Side-chain changes in a minibinder against oxidized purine nucleoside triphosphate hydrolase

The target is oxidized purine nucleoside triphosphate hydrolase, a mammalian enzyme that clears oxidized nucleotides before they can enter DNA. The site considered here spans a helix, neighbouring strands and nearby loops.

Target sequence: MGTSRLYTLVLVLQPQRVLLGMKKRGFGIGRWNGFGGKVLEGETIEDGAKRELWEESGLVVDTLHKVGRVMFEFQGEPELMDVHIFCTDKVQGTPVESDEMRPQWFPLDQIPFSDMWPDDCYWFPLLLQKKKFQGYFKFQGQHTILDYTLQEVDTV

Starting minibinder, 73 residues: MPRWLRLFFDFMIDNAERLIENGRNSEELRRALQILRFLRDHASGGDNTTVLIWLAHFAIQQAIEANRRRREQ

Computed backbone of the complex, before any changes:
């Protein structure tokens, strides 16, 4: 295991729908994802999550809830991604397309898992059932999960 | 079964098939794949969703653990 870097991921999840963004450039281009990115020096993880949500979708949030933490390893890459996952059902504003993301609401029975990162399908069901979770995924390339752990937790 | 749960099983099955095709073909992984297909094909009702999700994970995790032990020998 090498060094790790902090990332955030925010799911705006309401009773009947979830907001995802189509990644328009960079790592993960062409996939639907939650909103997030690297945590910057001088900010808390939660503040980074709020900032990224605003930068990528224009949405403002008051309170985020920790729902998961997932460590990612990509075979051949020395740095691990330490991803802190948050959820909220209350945001201010209307989602706006940015240079990075094109937001879209999806009904919960139409989440586009085949056009998302493969691990999302493994833990999204826990999110939808209001469970908190912790995990690790090892990828070969961007499509194959070589190894993983995933478990429900009381505290993230 | 809800559509997202069928997609969950299909995705796990697809990943297991890729692992087999790429050289991780073990008896444990083939058995896990059979269990996943059985759960996908015979599961019913939303009342069992949490149980089905964790049965699927358990099946795959057993195969992963067996392979890890073999690699460490």
């Amino acid at each position: 295991m090498g060094t790790s870097r902090l990332y955030t991921l925010v799911l705006v999840l309401q009773p009947q729908r979830v907001l995802l963004g189509m990644k328009k450039r960079g790592f993960g281009i062409g996939r639907w994802n939650g909103f997030g990115g690297k945590v910057l020096e001088g900010e808390t993880i939660e503040d980074g999550a709020k900032r990224e949500l605003w930068e990528e979708s224009g949405l403002v949030v008051d309170t985020l809830h920790k729902v998961g933490r997932v460590m990612f390893e990509f075979q051949g890459e020395p740095e691990l991604m330490d991803v802190h996952i948050f959820c909220t059902d209350k945001v201010q504003g209307t989602p706006v397309e940015s240079d990075e993301m094109r937001p879209q609401w999806f009904p919960l029975d139409q989440i586009p898992f085949s056009d998302m990162w493969p691990d999302d399908c493994y833990w999204f069901p826990l999110l939808l059932q209001k469970k908190k979770f912790q995990g690790y995924f090892k990828f070969q390339g961007q499509h194959t999960i070589l190894d993983y752990t995933l478990q429900e937790v009381d505290t993230v | 079964m809800p559509r997202w749960l069928r997609l969950f099983f299909d995705f796990m099955i697809d990943n297991a098939e890729r692992l087999i095709e790429n050289g991780r073909n073990s008896e444990e992984l083939r058995r896990a794949l059979q269990i996943l297909r059985f759960l996908r094909d015979h599961a019913s009702g939303g009342d069992n969703t949490t149980v089905l999700i964790w049965l699927a994970h358990f099946a795959i995790q057993q195969a992963i653990e067996a392979n890890r032990r073999r690699r460490e020998q």

All structures and binding effects described here are inferred by computation, and none has been measured.

On the target, the helix presents C121, Y122, P125, L126 and Q129, and the strands present Q140 and the stretch from H143 to E152. The starting binder meets this surface with helices 1 and 3 and the loop residue R24. Each trial mutates the best binder so far, called the reference, and is judged against it.

1. The variant with F to W at position 11 and I to Y at position 60 is predicted to be far less able to bind the target. In the reference, F11 on helix 1 rests against target S114 and C121, and I60 on helix 3 lies against target Y148. The variant cannot be placed reliably, so its contacts are unknown. Both mutations add bulk and may crowd the interface, but neither can be blamed alone. The pair is discarded.

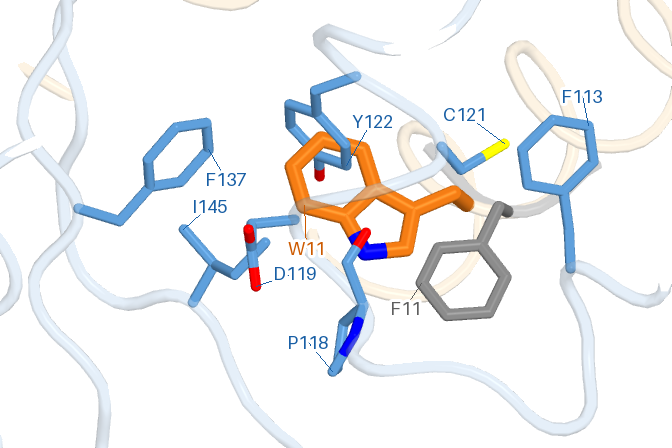
F to W at position 11, overlaid on the reference pose, with the old side chain gray, the new one orange, and target F113, P118, D119, C121, Y122, F137 and I145 blue. In every panel, a dashed line is a polar contact in that particular model; some don't hold up in repeat predictions, and the text doesn't count them.

2. Versus the reference, a binder with I to L at position 60 and Q to L at position 61 is predicted to bind worse. Both positions still touch target Y148, L60 also reaches target Y122, and binder H57 gains a hydrogen bond to the Y122 backbone. These additions do not explain the decline, which could reflect altered branching at position 60 or the missing amide at 61. The reference stands.

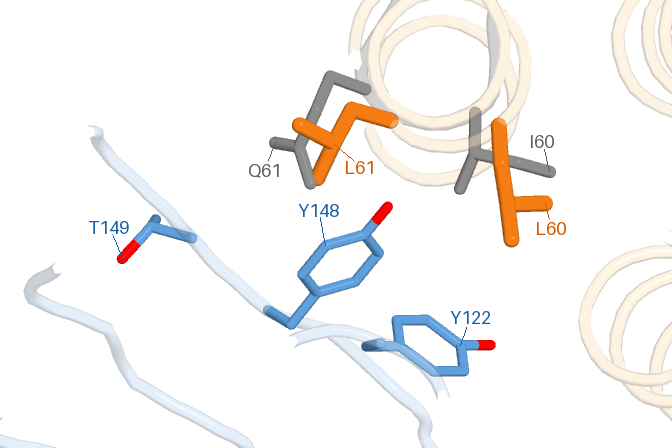
I to L at position 60 and Q to L at position 61, with target Y122, Y148 and T149.

3. Introducing F to W at position 11 and I to R at position 64 greatly decreases predicted affinity. Binder I64 originally sits against target D147 and Y148. An arginine might pair with that aspartate, but the variant yields no dependable pose. Tryptophan at position 11 is shared with trial 1 and so falls under suspicion, although it is not tested alone. Neither mutation is kept.

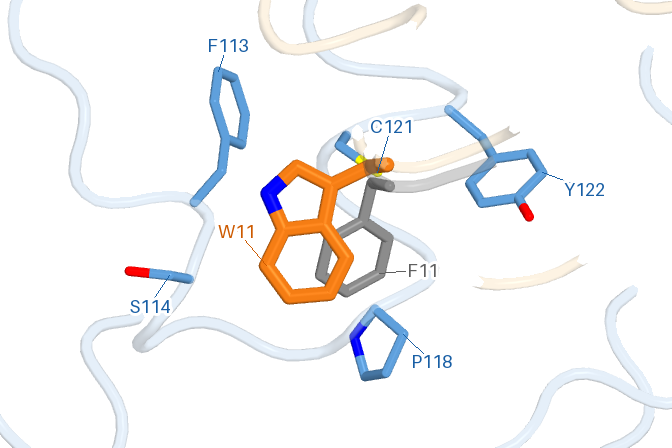
F to W at position 11, with target F113, S114, P118, C121 and Y122.

4. The variant with R to I at position 18 is modelled as a weaker binder than the reference. From helix 1, R18 forms hydrogen bonds to target T144 and the backbone of H143. Isoleucine, shorter and nonpolar, only grazes T144, and binder N15 stops packing against target I145. New contacts from binder W4, F8 and H57 apparently fail to compensate, and arginine stays.

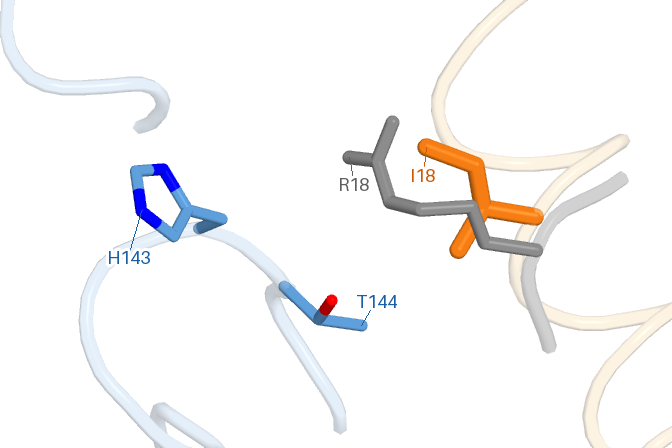
R to I at position 18, with target H143 and T144.

5. Mutating F to D at position 11 is expected to leave the binder less able to bind. Aspartate keeps the contact with target C121 but loses S114, while binder R3, W4 and F8 gain contacts with target D109, L128 and P125, respectively. A plausible cost is that a carboxylate must shed water in largely nonpolar surroundings. The mutation is dropped.

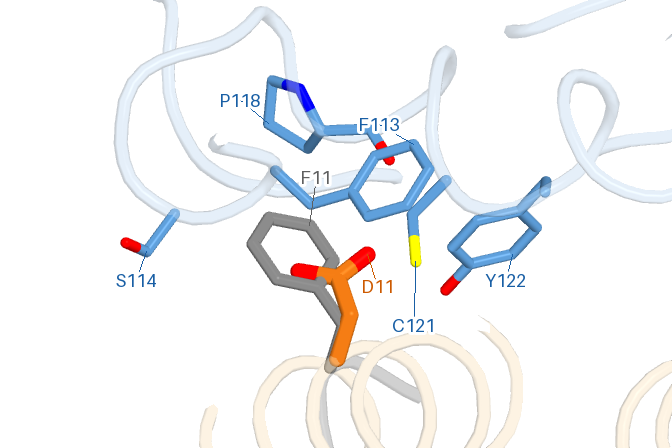
F to D at position 11, with target F113, S114, P118, C121 and Y122.

6. Versus the reference, a binder with R to F at position 3 and R to Y at position 71 is computed to bind about equally well. R3 skims target D109 and Q110, F3 skims only D109, and neither residue at 71 holds a lasting contact. Binder W4 picks up target F113 as binder H57 loses target L150. The new rings seem to have little to lie against, and the reference is unchanged.

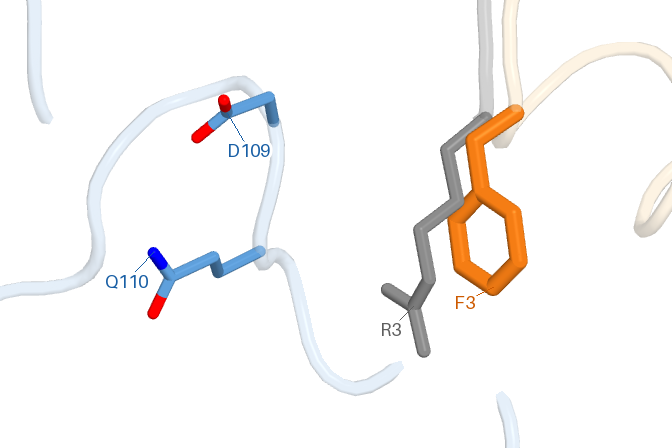
R to F at position 3, with target D109 and Q110.

7. Introducing F to A at position 11 increases predicted affinity. Alanine gives up target S114 but still touches C121. Binder W4, F8 and R18 gain packing against target L128, P125 and H143, respectively, while binder H57 loses target L150. A methyl group may let helix 1 settle more comfortably than a ring does. Aspartate brings the same W4 and F8 contacts yet fares worse, which suggests that the smaller residue must also be uncharged. This variant becomes the reference.

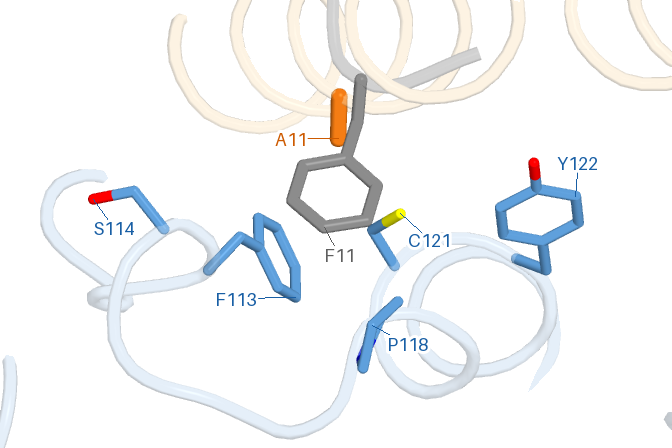
F to A at position 11, with target F113, S114, P118, C121 and Y122.

8. The variant with D to N at position 10 is essentially no different from the reference in predicted binding. Although adjacent to A11, neither residue engages the target consistently, so removing the charge probably matters little to the interface. D10 is retained.

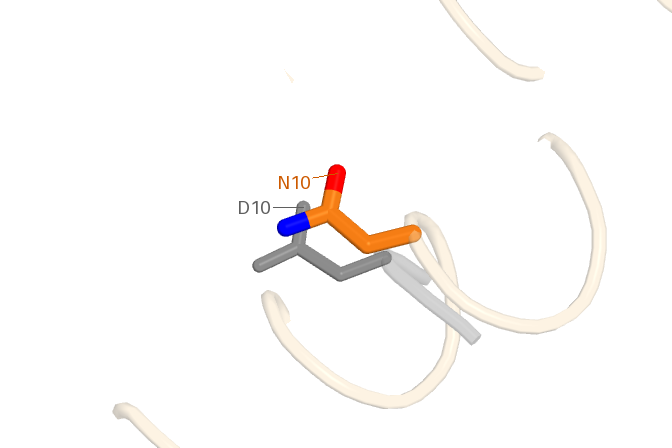
D to N at position 10, with no target residue near enough to be drawn.

9. Mutating R to A at position 18 is predicted to leave the binder less able to bind. In this reference, R18 lies against target H143 and T144 and donates a hydrogen bond to the H143 backbone, whereas alanine makes no persistent contact. Together with trial 4, this suggests that the position needs enough length to reach the strand, and perhaps a polar tip. The mutation is rejected.

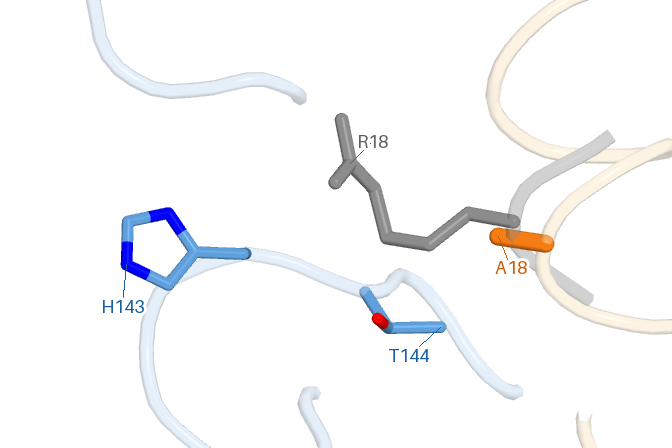
R to A at position 18, with target H143 and T144.

10. Versus the reference, a binder with A to Y at position 11 and H to W at position 57 is expected to bind far worse. A11 touches target C121, while H57 on helix 3 sits against target Y122 and Y148 and hydrogen-bonds to the latter. No trustworthy pose emerges for the variant. Either larger ring could obstruct a close fit, and both mutations are set aside.

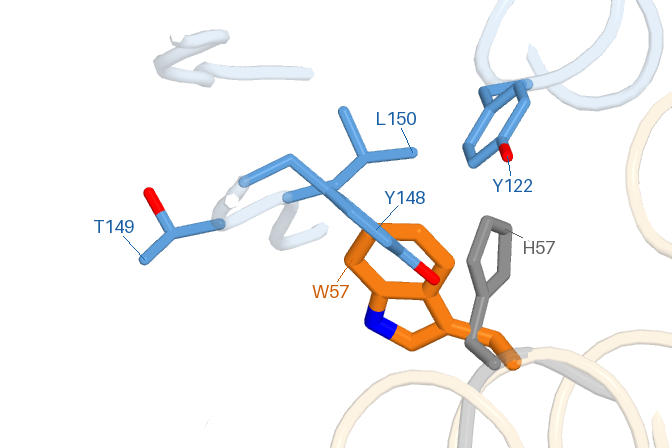
H to W at position 57, overlaid on the reference pose, with target Y122, Y148, T149 and L150.

11. Introducing R to Q at position 3 leaves predicted affinity about unchanged. Glutamine lies against target D109 as arginine does, and binder R18 loses its packing with target T144. A positive charge at position 3 thus appears dispensable despite the nearby acid. The reference keeps R3.

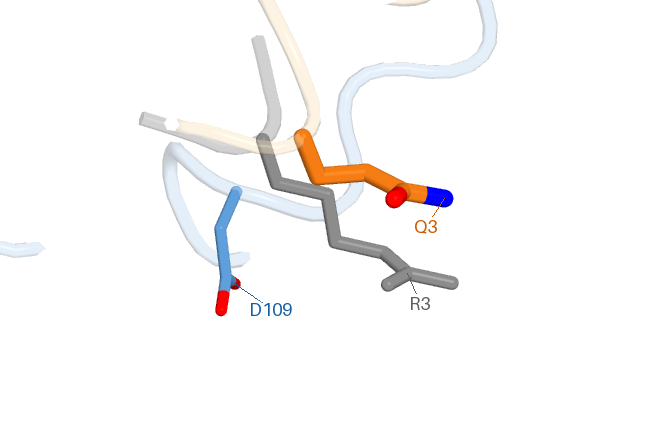
R to Q at position 3, with target D109.

12. The variant with T to N at position 50 is on a par with the reference in computed binding. T50, on helix 3, brushes target Q129, and asparagine extends this faint contact to K131 and E152. Such glancing encounters between polar groups probably offer little over contact with water. The mutation is not adopted.

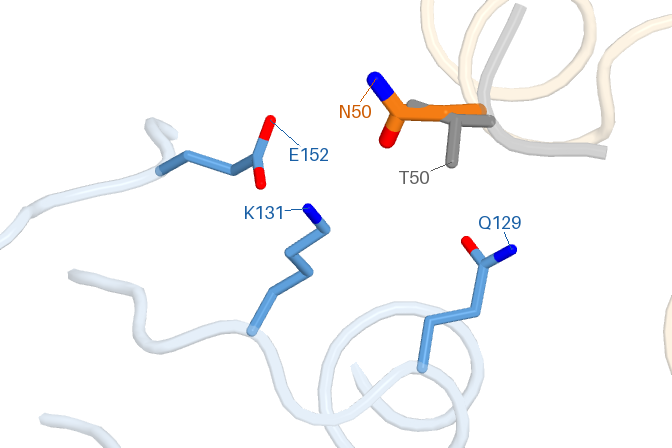
T to N at position 50, with target Q129, K131 and E152.

13. Mutating T to V at position 49 and H to V at position 57 is predicted to leave the binder much less able to bind. T49 only grazes target Q129, whereas H57 engages target Y122 and Y148. Valine has neither the ring nor the hydrogen-bonding groups of histidine, making position 57 the likelier cause. However, the variant has no reliable pose and the mutations are not separated. Both are discarded.

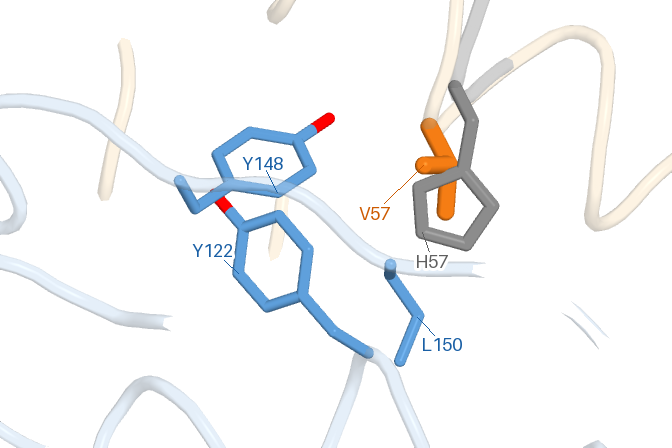
H to V at position 57, with target Y122, Y148 and L150.

14. Versus the reference, a binder with N to L at position 15 and Q to I at position 61 is modelled to bind far worse. N15 hydrogen-bonds to target Y122 and the I145 backbone, and Q61 to the target Y148 backbone. The replacements offer only packing, L15 against Y122 and Y148 and I61 against Y148. Binder R18 also loses its hold on target H143 and T144, although binder T49 and H57 gain contacts. Nonpolar side chains may leave the strand's backbone groups without partners. The reference stands.

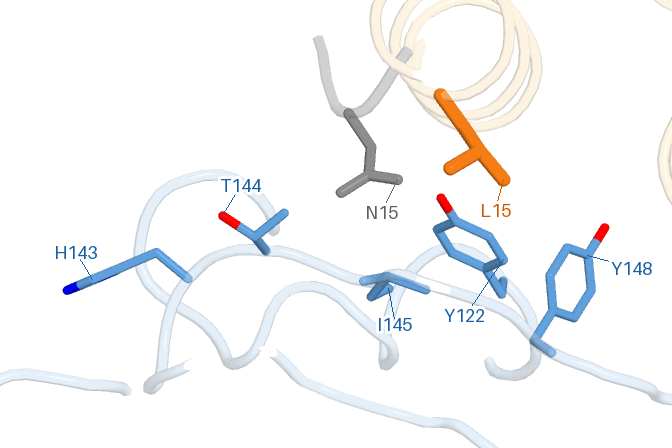
N to L at position 15, with target Y122, H143, T144, I145 and Y148.

15. Introducing N to D at position 22 and Q to W at position 61 increases predicted affinity. Tryptophan preserves the packing and backbone hydrogen bond that glutamine makes with target Y148, and also reaches target L150. D22, like N22, only skims target Q140 and T144, and binder R24 loses its hydrogen bond to the target L146 backbone. A broad ring bearing a hydrogen-bond donor plausibly suits this strand, but the new charge may contribute too. Both mutations enter the reference.

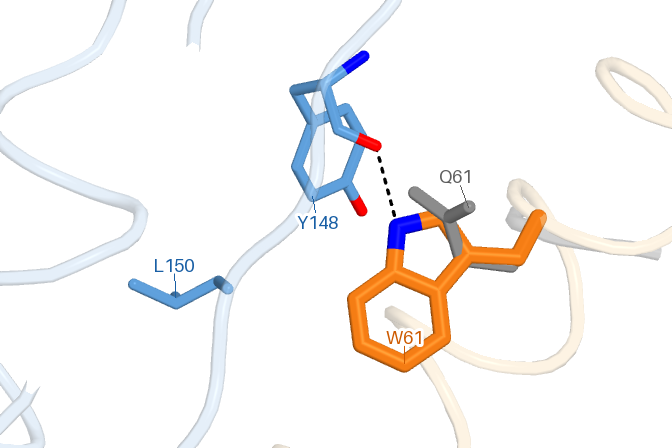
Q to W at position 61, with target Y148 and L150.

16. The variant with I to M at position 60 and I to L at position 64 is predicted to be a stronger binder than the reference. M60 stays against target Y148, and L64 adds target L146 to the existing D147 and Y148 contacts. Meanwhile, binder F8 loses target C121, and binder R18 and T50 lose hydrogen bonds to the target H143 backbone and Q129. A better nonpolar fit along helix 3 may outweigh these losses, though the share of each mutation is unknown. Both are carried forward.

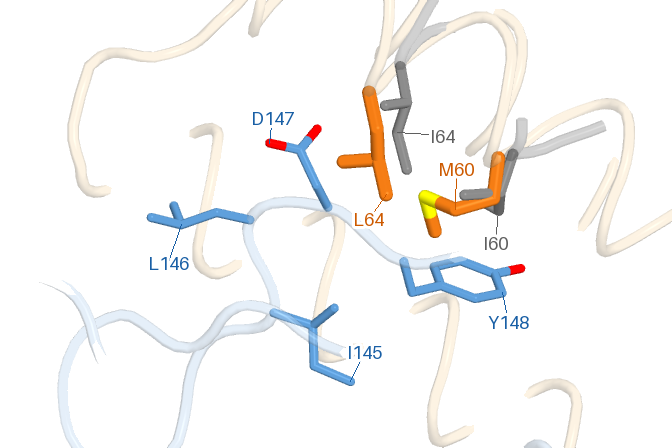
I to M at position 60 and I to L at position 64, with target I145, L146, D147 and Y148.

17. Mutating T to N at position 50 and W to Q at position 61 is expected to leave the binder about as able to bind as before. Position 50 still just brushes target Q129. Q61 rests against target Y148 but lacks the backbone hydrogen bond and L150 contact of tryptophan. Binder R3 gains a hydrogen bond to the target I111 backbone, and binder W54 loses target E152. Tryptophan at 61 seems dispensable in this setting, which cautions against crediting it alone for trial 15. The reference is retained.

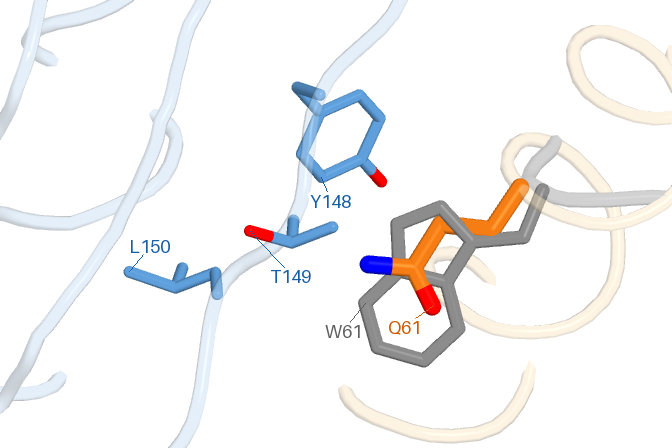
W to Q at position 61, with target Y148, T149 and L150.

The best design overall comes from trial 16 and is predicted to bind far better than the start, with a confidently modelled interface. It carries F to A at position 11, N to D at 22, I to M at 60, Q to W at 61 and I to L at 64.

Final sequence: MPRWLRLFFDAMIDNAERLIEDGRNSEELRRALQILRFLRDHASGGDNTTVLIWLAHFAMWQALEANRRRREQ

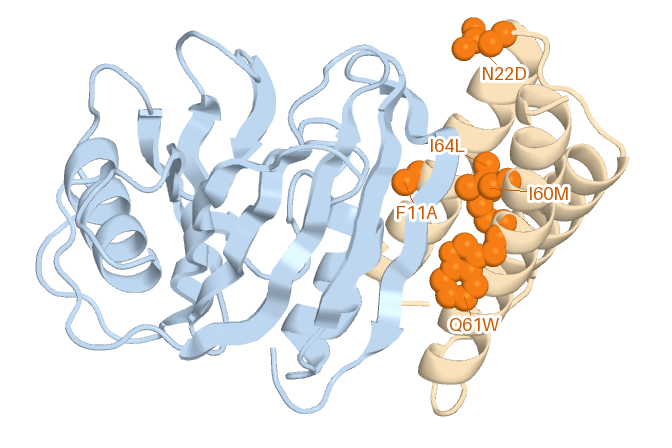
The whole final complex, with the target pale blue, the binder pale orange and the side chains that differ from the start as orange spheres.

On binder helix 1, the predictions favor a small, uncharged residue at position 11 against target C121 and a long arginine at 18 reaching target H143. They probably also favor asparagine at 15, bonded to the target I145 backbone. In the final model, binder D22 and R24 hydrogen-bond to target Q140, while binder W4, F8, M12 and W54 cover target Y122, P125 and L126. Of these, only position 22 is varied.

On helix 3, the favored residues gather around target Y148: histidine at 57, methionine at 60, leucine at 64, and a side chain able to hydrogen-bond, tryptophan or glutamine, at 61. These preferences all rest on paired mutations. Binder positions 3, 10, 50 and 71 appear indifferent to the replacements tried. The predictions argue against aspartate at 11 and short nonpolar residues at 18. Less directly, they also disfavor tryptophan or tyrosine at 11, leucine at 15, tryptophan or valine at 57, and aliphatic side chains at 61.